# Fitting a nanobody to a PadR family regulator

How does a protein grip a surface that is oily, charged and polar within a short span? This site, on a PadR family transcriptional regulator from Krasilnikovia cinnamomea, mixes aromatic rings, acids, bases and exposed backbone across helices, strands and loops. Any group that a binder buries there must repay the loss of its water.

Target: MHRVDTTQLLKGVLDLAVLAVLCEEDGYGYDILRRLRAAGLADVGDASVYGTLRRLFNAGYLTTYVVPSDEGPHRKYYALNPAGRAELQRGGKVWYGFASTMNDLLRERGTA

Starting nanobody: EVQLVESGGGLVQAGGSLRLSCVASGIEVEDVILAWYRQPPGNERDWVATIWDDNTKYADSVKGRFTVSRDNAKNTLYLQMNSLEPEDTATYYCWDDNFDIWGQGTLVTVSS

Structure prediction before any mutation:
Amino acid sequence: MHRVDTTQLLKGVLDLAVLAVLCEEDGYGYDILRRLRAAGLADVGDASVYGTLRRLFNAGYLTTYVVPSDEGPHRKYYALNPAGRAELQRGGKVWYGFASTMNDLLRERGTA
Amino acid sequence: EVQLVESGGGLVQAGGSLRLSCVASGIEVEDVILAWYRQPPGNERDWVATIWDDNTKYADSVKGRFTVSRDNAKNTLYLQMNSLEPEDTATYYCWDDNFDIWGQGTLVTVSS
């Protein structure tokens, strides 16, 4: 049995975290990764963010656009569409309920 | 972990041809913007070519001589280099726009 750490907890919530970051501002892969890490998800990896972006795009929650360059690399940005914003709100409510239950359970053990 | 691995470099005489490969893992080559760069000895990296969706774009110095392509089944990016000139001597790198991942590079030397 693996001990619980941030990596294991992240497996359940990465979709919601990426939606939350994109709700604040559109981003490309590395930018999103950097913002997730700066928010405290230090163990999130590039392949996980890519997989999440692909899953959310295929689910109809994201749009993409390309920022062209005359002399260098183009950049592909991800943005929430209205369905993605709705999913963030729905998922946030589910998360709040779950987190409140877990916080109550863990605090009661600490006070016991 | 997103990784890019270049191969196919070597020594070639001016006027010759060479095909470089870049095998990707952790991303799908059809979903991202990919580019080739080159670093001539003692110089900075220069952009060579970009491919995204059904689009390609080339630096003026290589137009008509180089062709970028990909094979989605092999998850591989290619650079076909024809009519090579000594000025094409460089270490060639592939690059991914999502995470700013670079390969290790493959050396191309074009002799007179």

Nothing here is measured: all structures and effects on binding are computed. Numbering is sequential along each chain, not by an antibody scheme. Each trial mutates the baseline, the best binder so far.

## The CDR3 loop

Trial 1. Does changing Asn98 to Ile in CDR3 favour or disfavour binding?

Prediction: It does neither. Ile keeps Asn's backbone hydrogen bonds with target Gly29 and Tyr30 and adds contact with target Tyr50, but the extra hydrophobic surface brings no evident gain.

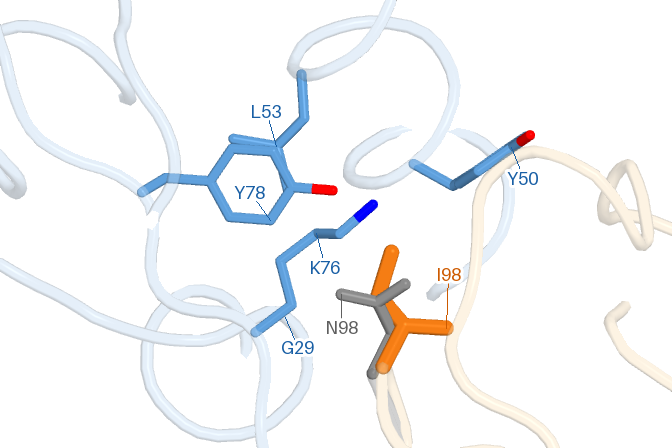
Asn98 to Ile near target Gly29 and Tyr50, with the old side chain gray, the new one orange and target residues blue. The close-ups each come from a single predicted structure, whose polar contacts are dashed; the text follows the consensus of the predictions, so the two can differ.

Trial 2. Would one anticipate weaker binding from Phe99 to Thr, next door?

Prediction: No, comparable binding is anticipated. Phe lies against target Gly29, Tyr30, Leu33, Asp46, Val49 and Tyr50, while Thr reaches only Asp46. A new hydrogen bond from binder Asn98 to target Tyr78 may compensate, but others disappear, and the contacts leave this tolerance unexplained.

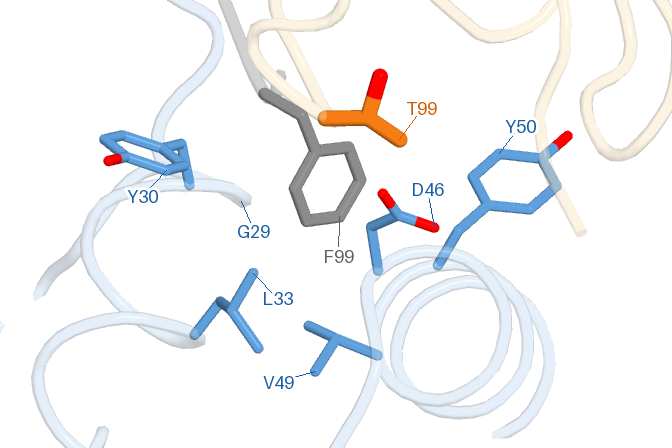
Phe99 to Thr among target Tyr30, Asp46, Val49 and Tyr50.

Trial 3. What consequence does Asp97 to Tyr, also in CDR3, have for binding?

Prediction: Binding becomes weaker. Asp97 hydrogen-bonds through its backbone to target Arg75 and through its side chain to the backbone of target Lys76. A bulky ring may not fit there, though the variant's placement is too uncertain to say. The starting design remains the baseline.

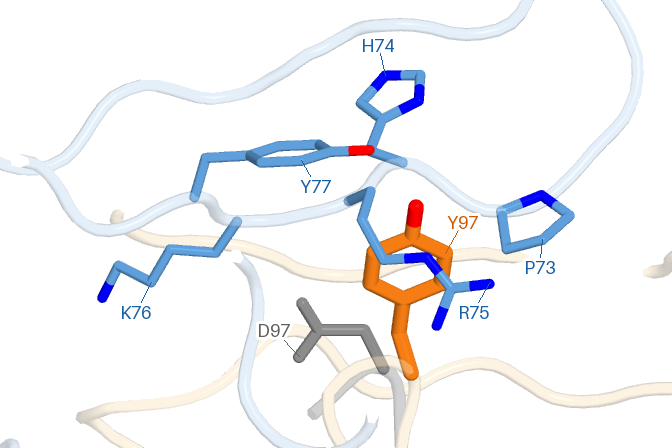
Asp97 to Tyr, overlaid on the earlier design's pose, near target Arg75 and Lys76.

## The CDR1 and CDR2 loops

Trial 4. Does Ile27 to Met in CDR1 help or hinder binding?

Prediction: It does neither. Both side chains rest on target Tyr50, so a branched and a flexible hydrophobic group seem to serve equally.

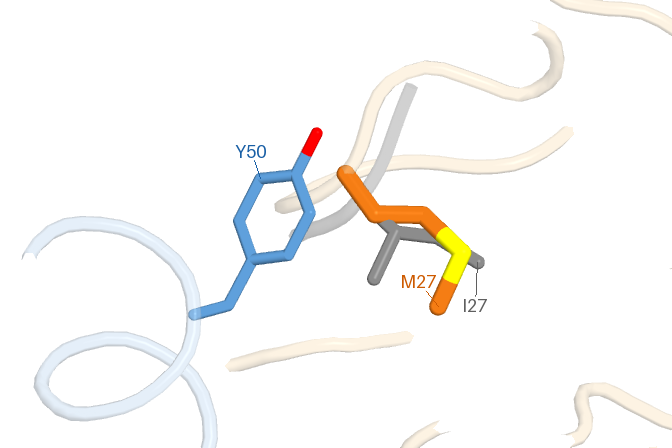
Ile27 to Met beside target Tyr50.

Trial 5. Should Thr50 to Ser in CDR2 make a poorer binder?

Prediction: No, better binding is anticipated. Thr only grazes target Gly72 and Pro73, whereas Ser settles against Pro73, as does binder Ala35. Binder Lys57 also gains contacts with target Gly72 and His74. Removing a methyl group perhaps lets this target loop sit closer. Ser50 joins the baseline.

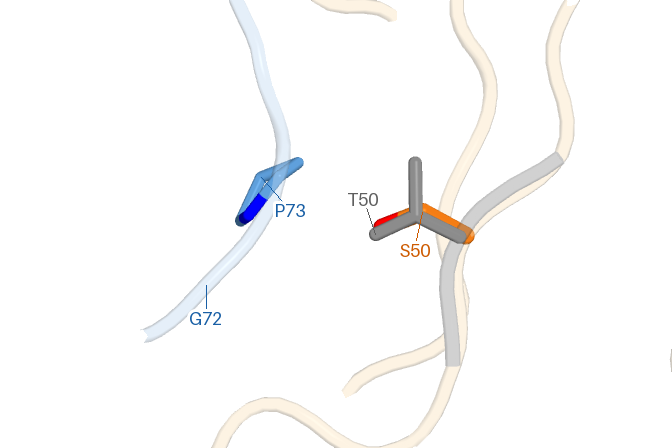
Thr50 to Ser beside target Gly72 and Pro73.

Trial 6. What follows from changing that Ser50 to Asp?

Prediction: Binding weakens. Asp still touches target Pro73 and adds hydrogen bonds to target His74, while binder Lys57 loses its bond to target Gly72. The new bonds may not repay the cost of stripping water from a carboxylate. Ser stays.

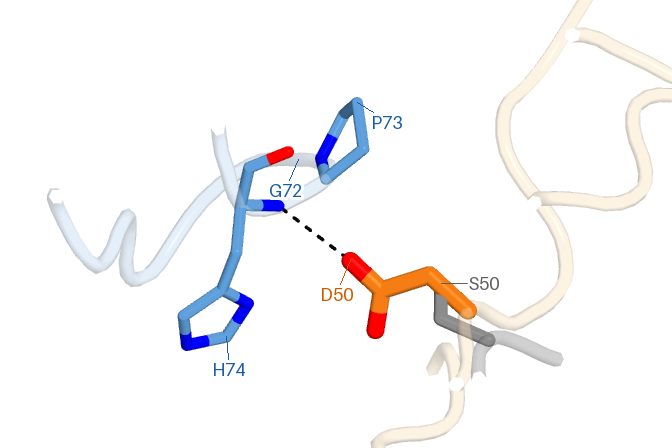
Ser50 to Asp near target Gly72, Pro73 and His74.

Trial 7. Is Ile27 to Val in CDR1 favourable or unfavourable?

Prediction: Neither. The shorter Val still reaches target Tyr50, suggesting that this contact is undemanding about size. Ile stays.

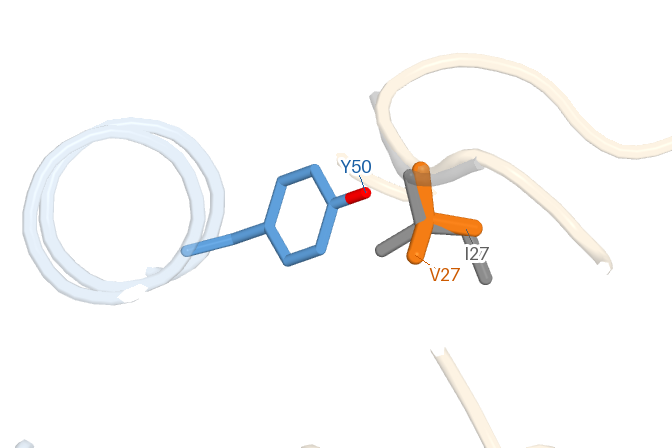
Ile27 to Val beside target Tyr50.

Trial 8. Would one expect weaker binding from Gly26 to Glu in CDR1 together with Ile101 to Ser in CDR3?

Prediction: No, stronger binding is expected. Gly26 scarcely meets target Ala47 and Tyr50, whereas Glu has a side chain to lay against Ala47. Ile101 brushes target Asp46, and Ser makes no lasting contact. Added packing or the removal of exposed hydrophobic surface could help, but their shares cannot be separated. Both mutations are carried forward.

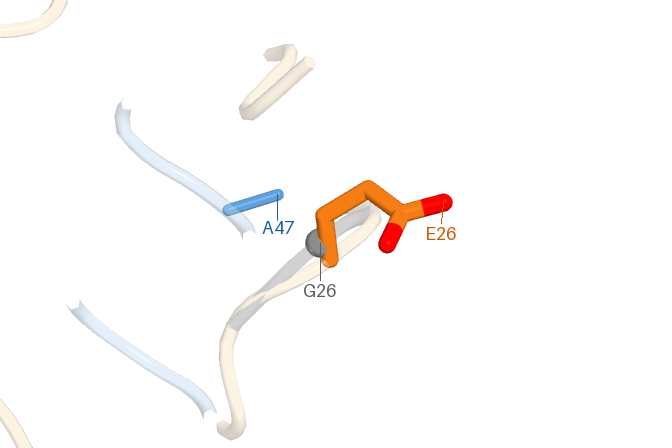
Gly26 to Glu beside target Ala47.

Trial 9. What happens when Asp31 to Glu in CDR1 accompanies Ser50 to Thr in CDR2?

Prediction: Binding becomes weaker. Glu keeps Asp's salt bridge to target Arg54 and hydrogen bonds to target Tyr50 and Lys76, though its packing shifts from Tyr50 to Arg54. Thr50 and binder Ala35 both lose touch with target Pro73. Undoing trial 5 is a plausible cause, but Glu may contribute. Neither is kept.

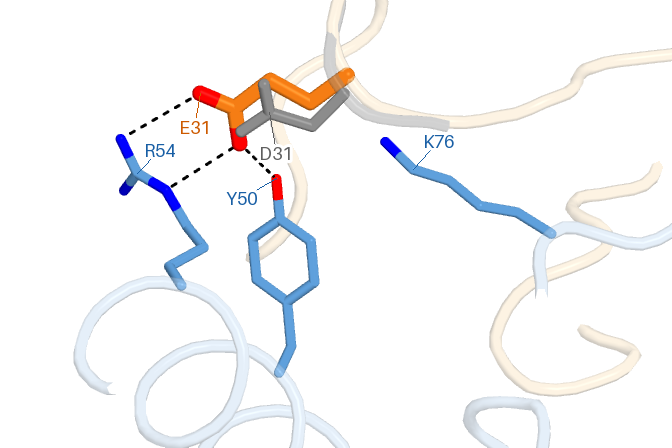
Asp31 to Glu among target Tyr50, Arg54 and Lys76.

## The target's tyrosines and the loop around Pro73

Trial 10. Does Asn98 to Met in CDR3 favour or disfavour binding?

Prediction: It favours binding. Met gives up a side-chain hydrogen bond to target Gly29 but keeps the backbone pairing, and it nestles against target Gly29, Tyr50 and Tyr78. Its unbranched chain probably fits this space better than Ile does. Met98 enters the baseline.

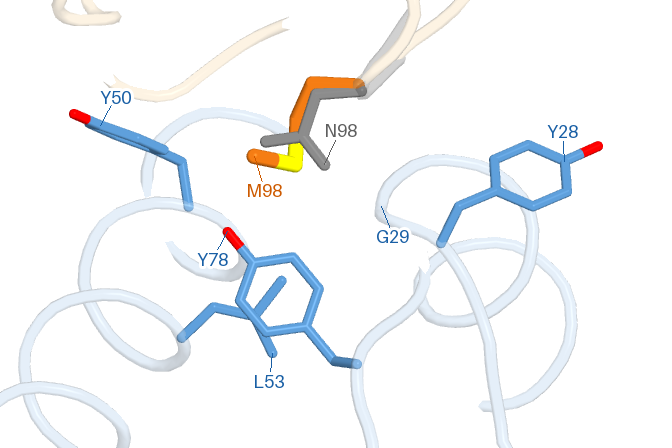
Asn98 to Met among target Gly29, Tyr50 and Tyr78.

Trial 11. Would one anticipate weaker binding from Asp31 to Ala in CDR1?

Prediction: No, comparable binding is anticipated. The salt bridge to target Arg54 and hydrogen bond to target Tyr50 go, but Ala touches both residues and keeps the backbone bond to target Lys76. Binder Glu28 gains a hydrogen bond to Tyr50, possibly making up the difference. Asp stays.

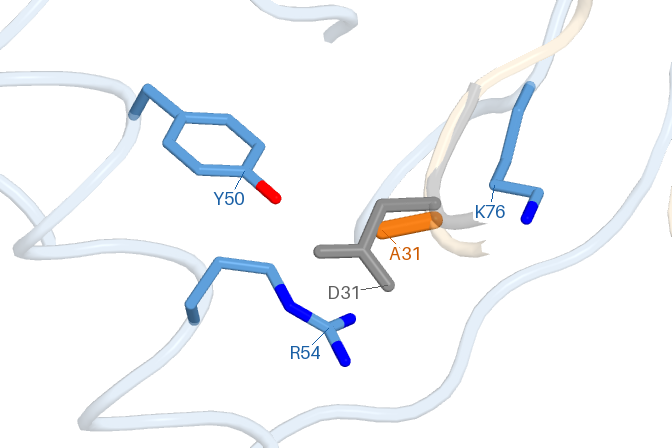
Asp31 to Ala near target Tyr50, Arg54 and Lys76.

Trial 12. What consequence does Lys57 to Ser in CDR2 have?

Prediction: Binding weakens. Lys hydrogen-bonds to the backbone of target Ser69, Asp70 and Gly72 and lies against His74. Ser holds none of these contacts, presumably because it is too short to reach the loop's carbonyls. Lys is retained.

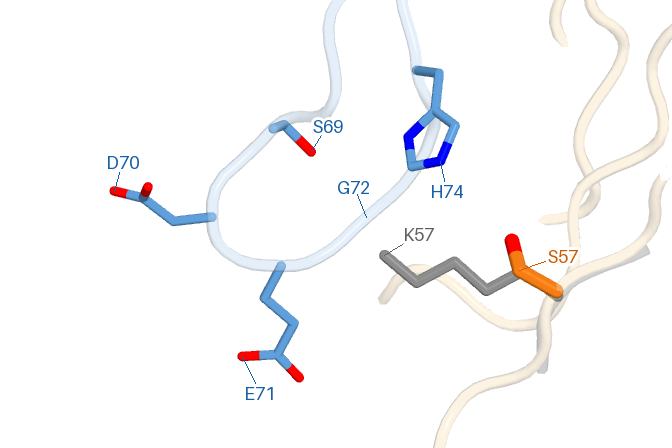
Lys57 to Ser near target Ser69, Asp70, Gly72 and His74.

## CDR3 and its neighbours

Trial 13. Does Met98 to Phe help or hinder binding?

Prediction: It hinders binding greatly. Phe touches the same target residues as Met, plus Leu53, but loses the backbone bond with target Gly29. Binder Phe99 also parts from target Tyr30. The rigid ring seems to fit only by displacing the loop, and it is dropped.

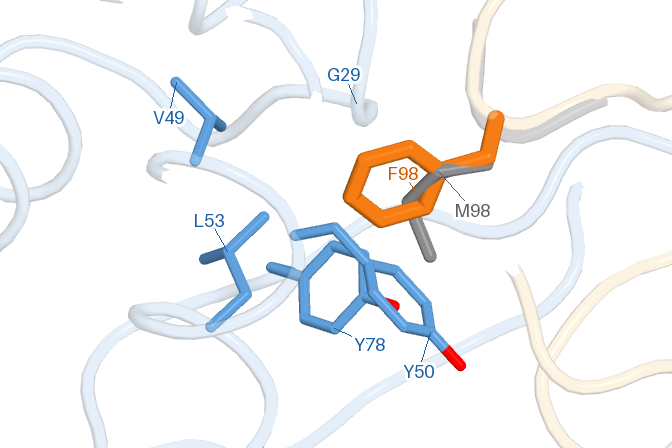
Met98 to Phe among target Gly29, Tyr50, Leu53 and Tyr78.

Trial 14. Should Met98 to Gln make a poorer binder?

Prediction: No, better binding is anticipated. Gln gives up Met's packing, but its amide hydrogen-bonds to the backbone of target Gly29 and Lys76, while its own backbone stays paired with target Tyr30. It apparently combines a slender shape with a polar tip, reaching a partner that the shorter Asn misses. Gln98 joins the baseline.

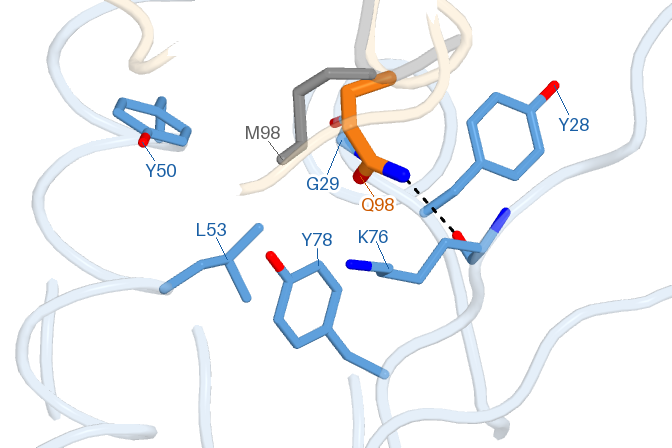
Met98 to Gln near target Gly29, Lys76 and Tyr78.

Trial 15. What follows from combining Asp97 to Tyr with Asp100 to Glu in CDR3?

Prediction: Binding becomes much weaker. Tyr trades Asp97's bonds with target Arg75 and Lys76 for one with target His74, and binder Ile33 loses target Val66 and His74. Glu100 preserves the salt bridge to Arg75 and adds contacts with target Tyr28 and Tyr30. Trial 3 casts suspicion on Tyr97, although Glu100 is never tested alone. Neither is kept.

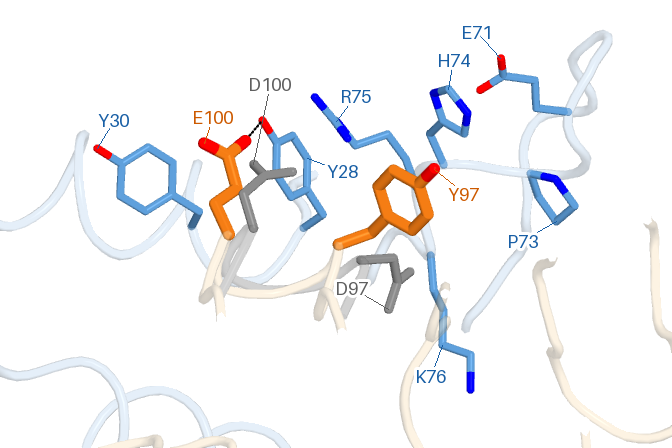
Asp97 to Tyr and Asp100 to Glu near target Tyr28, His74, Arg75 and Lys76.

Trial 16. Is Phe99 to Met with Asp100 to Trp favourable or unfavourable?

Prediction: The pair is strongly unfavourable. Met covers part of Phe's patch, losing target Tyr30 and Val49 but gaining Leu33. Trp exchanges the salt bridge with target Arg75 for packing against Arg75, Tyr28 and Tyr30, and CDR1 loses some contact with target Tyr50. Lost charge pairing and added bulk are plausible causes, but neither mutation is isolated. The baseline stands.

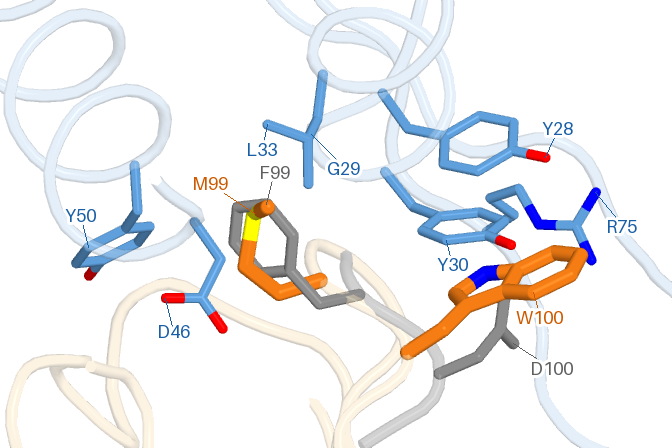
Phe99 to Met and Asp100 to Trp near target Tyr30, Asp46, Tyr50 and Arg75.

Trial 17. Would one expect Gln98 to Arg to weaken binding?

Prediction: Yes, far weaker binding is expected. No reliable placement emerges, so the fate of Gln's hydrogen bonds is unknown. Arg may be too long for the space, and its positive charge may be unwelcome near target Lys76. Gln stays.

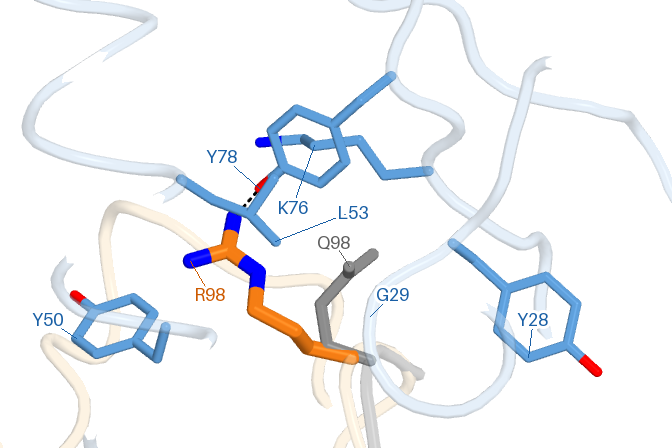
Gln98 to Arg near target Gly29, Tyr50, Lys76 and Tyr78.

Trial 18. What consequence does Glu28 to Leu in CDR1 have alongside Phe99 to Gln in CDR3?

Prediction: Binding becomes weaker. Leu keeps the backbone bond to target Tyr50 but loses Glu's packing on Tyr50 and Arg54. Gln retains only target Asp46 from Phe's broad patch. Since Thr99 sheds similar contacts without penalty in trial 2, the lost ring cannot simply take the blame. Neither mutation is kept.

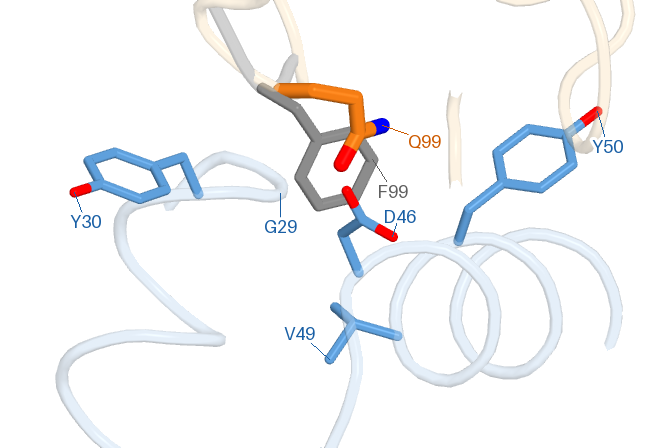
Phe99 to Gln among target Tyr30, Asp46, Val49 and Tyr50.

## What this target wants

The best design is the baseline set in trial 14, carrying Gly26 to Glu, Thr50 to Ser, Asn98 to Gln and Ile101 to Ser. Its interface is modelled with confidence, and it is predicted to bind far better than the starting nanobody.

Final nanobody: EVQLVESGGGLVQAGGSLRLSCVASEIEVEDVILAWYRQPPGNERDWVASIWDDNTKYADSVKGRFTVSRDNAKNTLYLQMNSLEPEDTATYYCWDDQFDSWGQGTLVTVSS

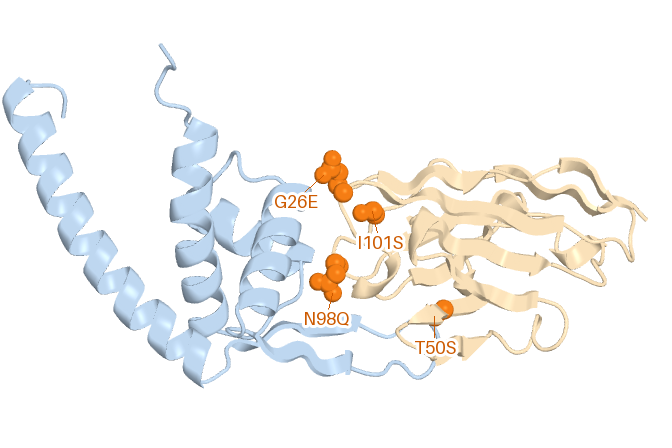
The final complex, with the target pale blue, the binder pale orange and side chains that differ from the start as orange spheres.

In CDR3, the predictions favor a slender, uncharged side chain at 98, best of all Gln, which bonds to the target's backbone. They favor keeping Asp97 against target Arg75 and Lys76. Phe99 and Asp100 are reasonable to retain, although Thr is tolerated at 99 and position 100 is changed only in pairs.

Against the target loop around Pro73, the predictions favor a small, neutral Ser at binder position 50 and a long, hydrogen-bonding Lys at 57. In CDR1, position 27 accepts Ile, Met or Val, and the salt bridge from 31 appears dispensable. Glu26 and Ser101 are supported only together.

The predictions argue against Tyr at 97, Phe or Arg at 98, Asp at 50 and shortening Lys57 to Ser. They favor side chains that fit the available space and meet the target's exposed backbone over those that merely add contacts.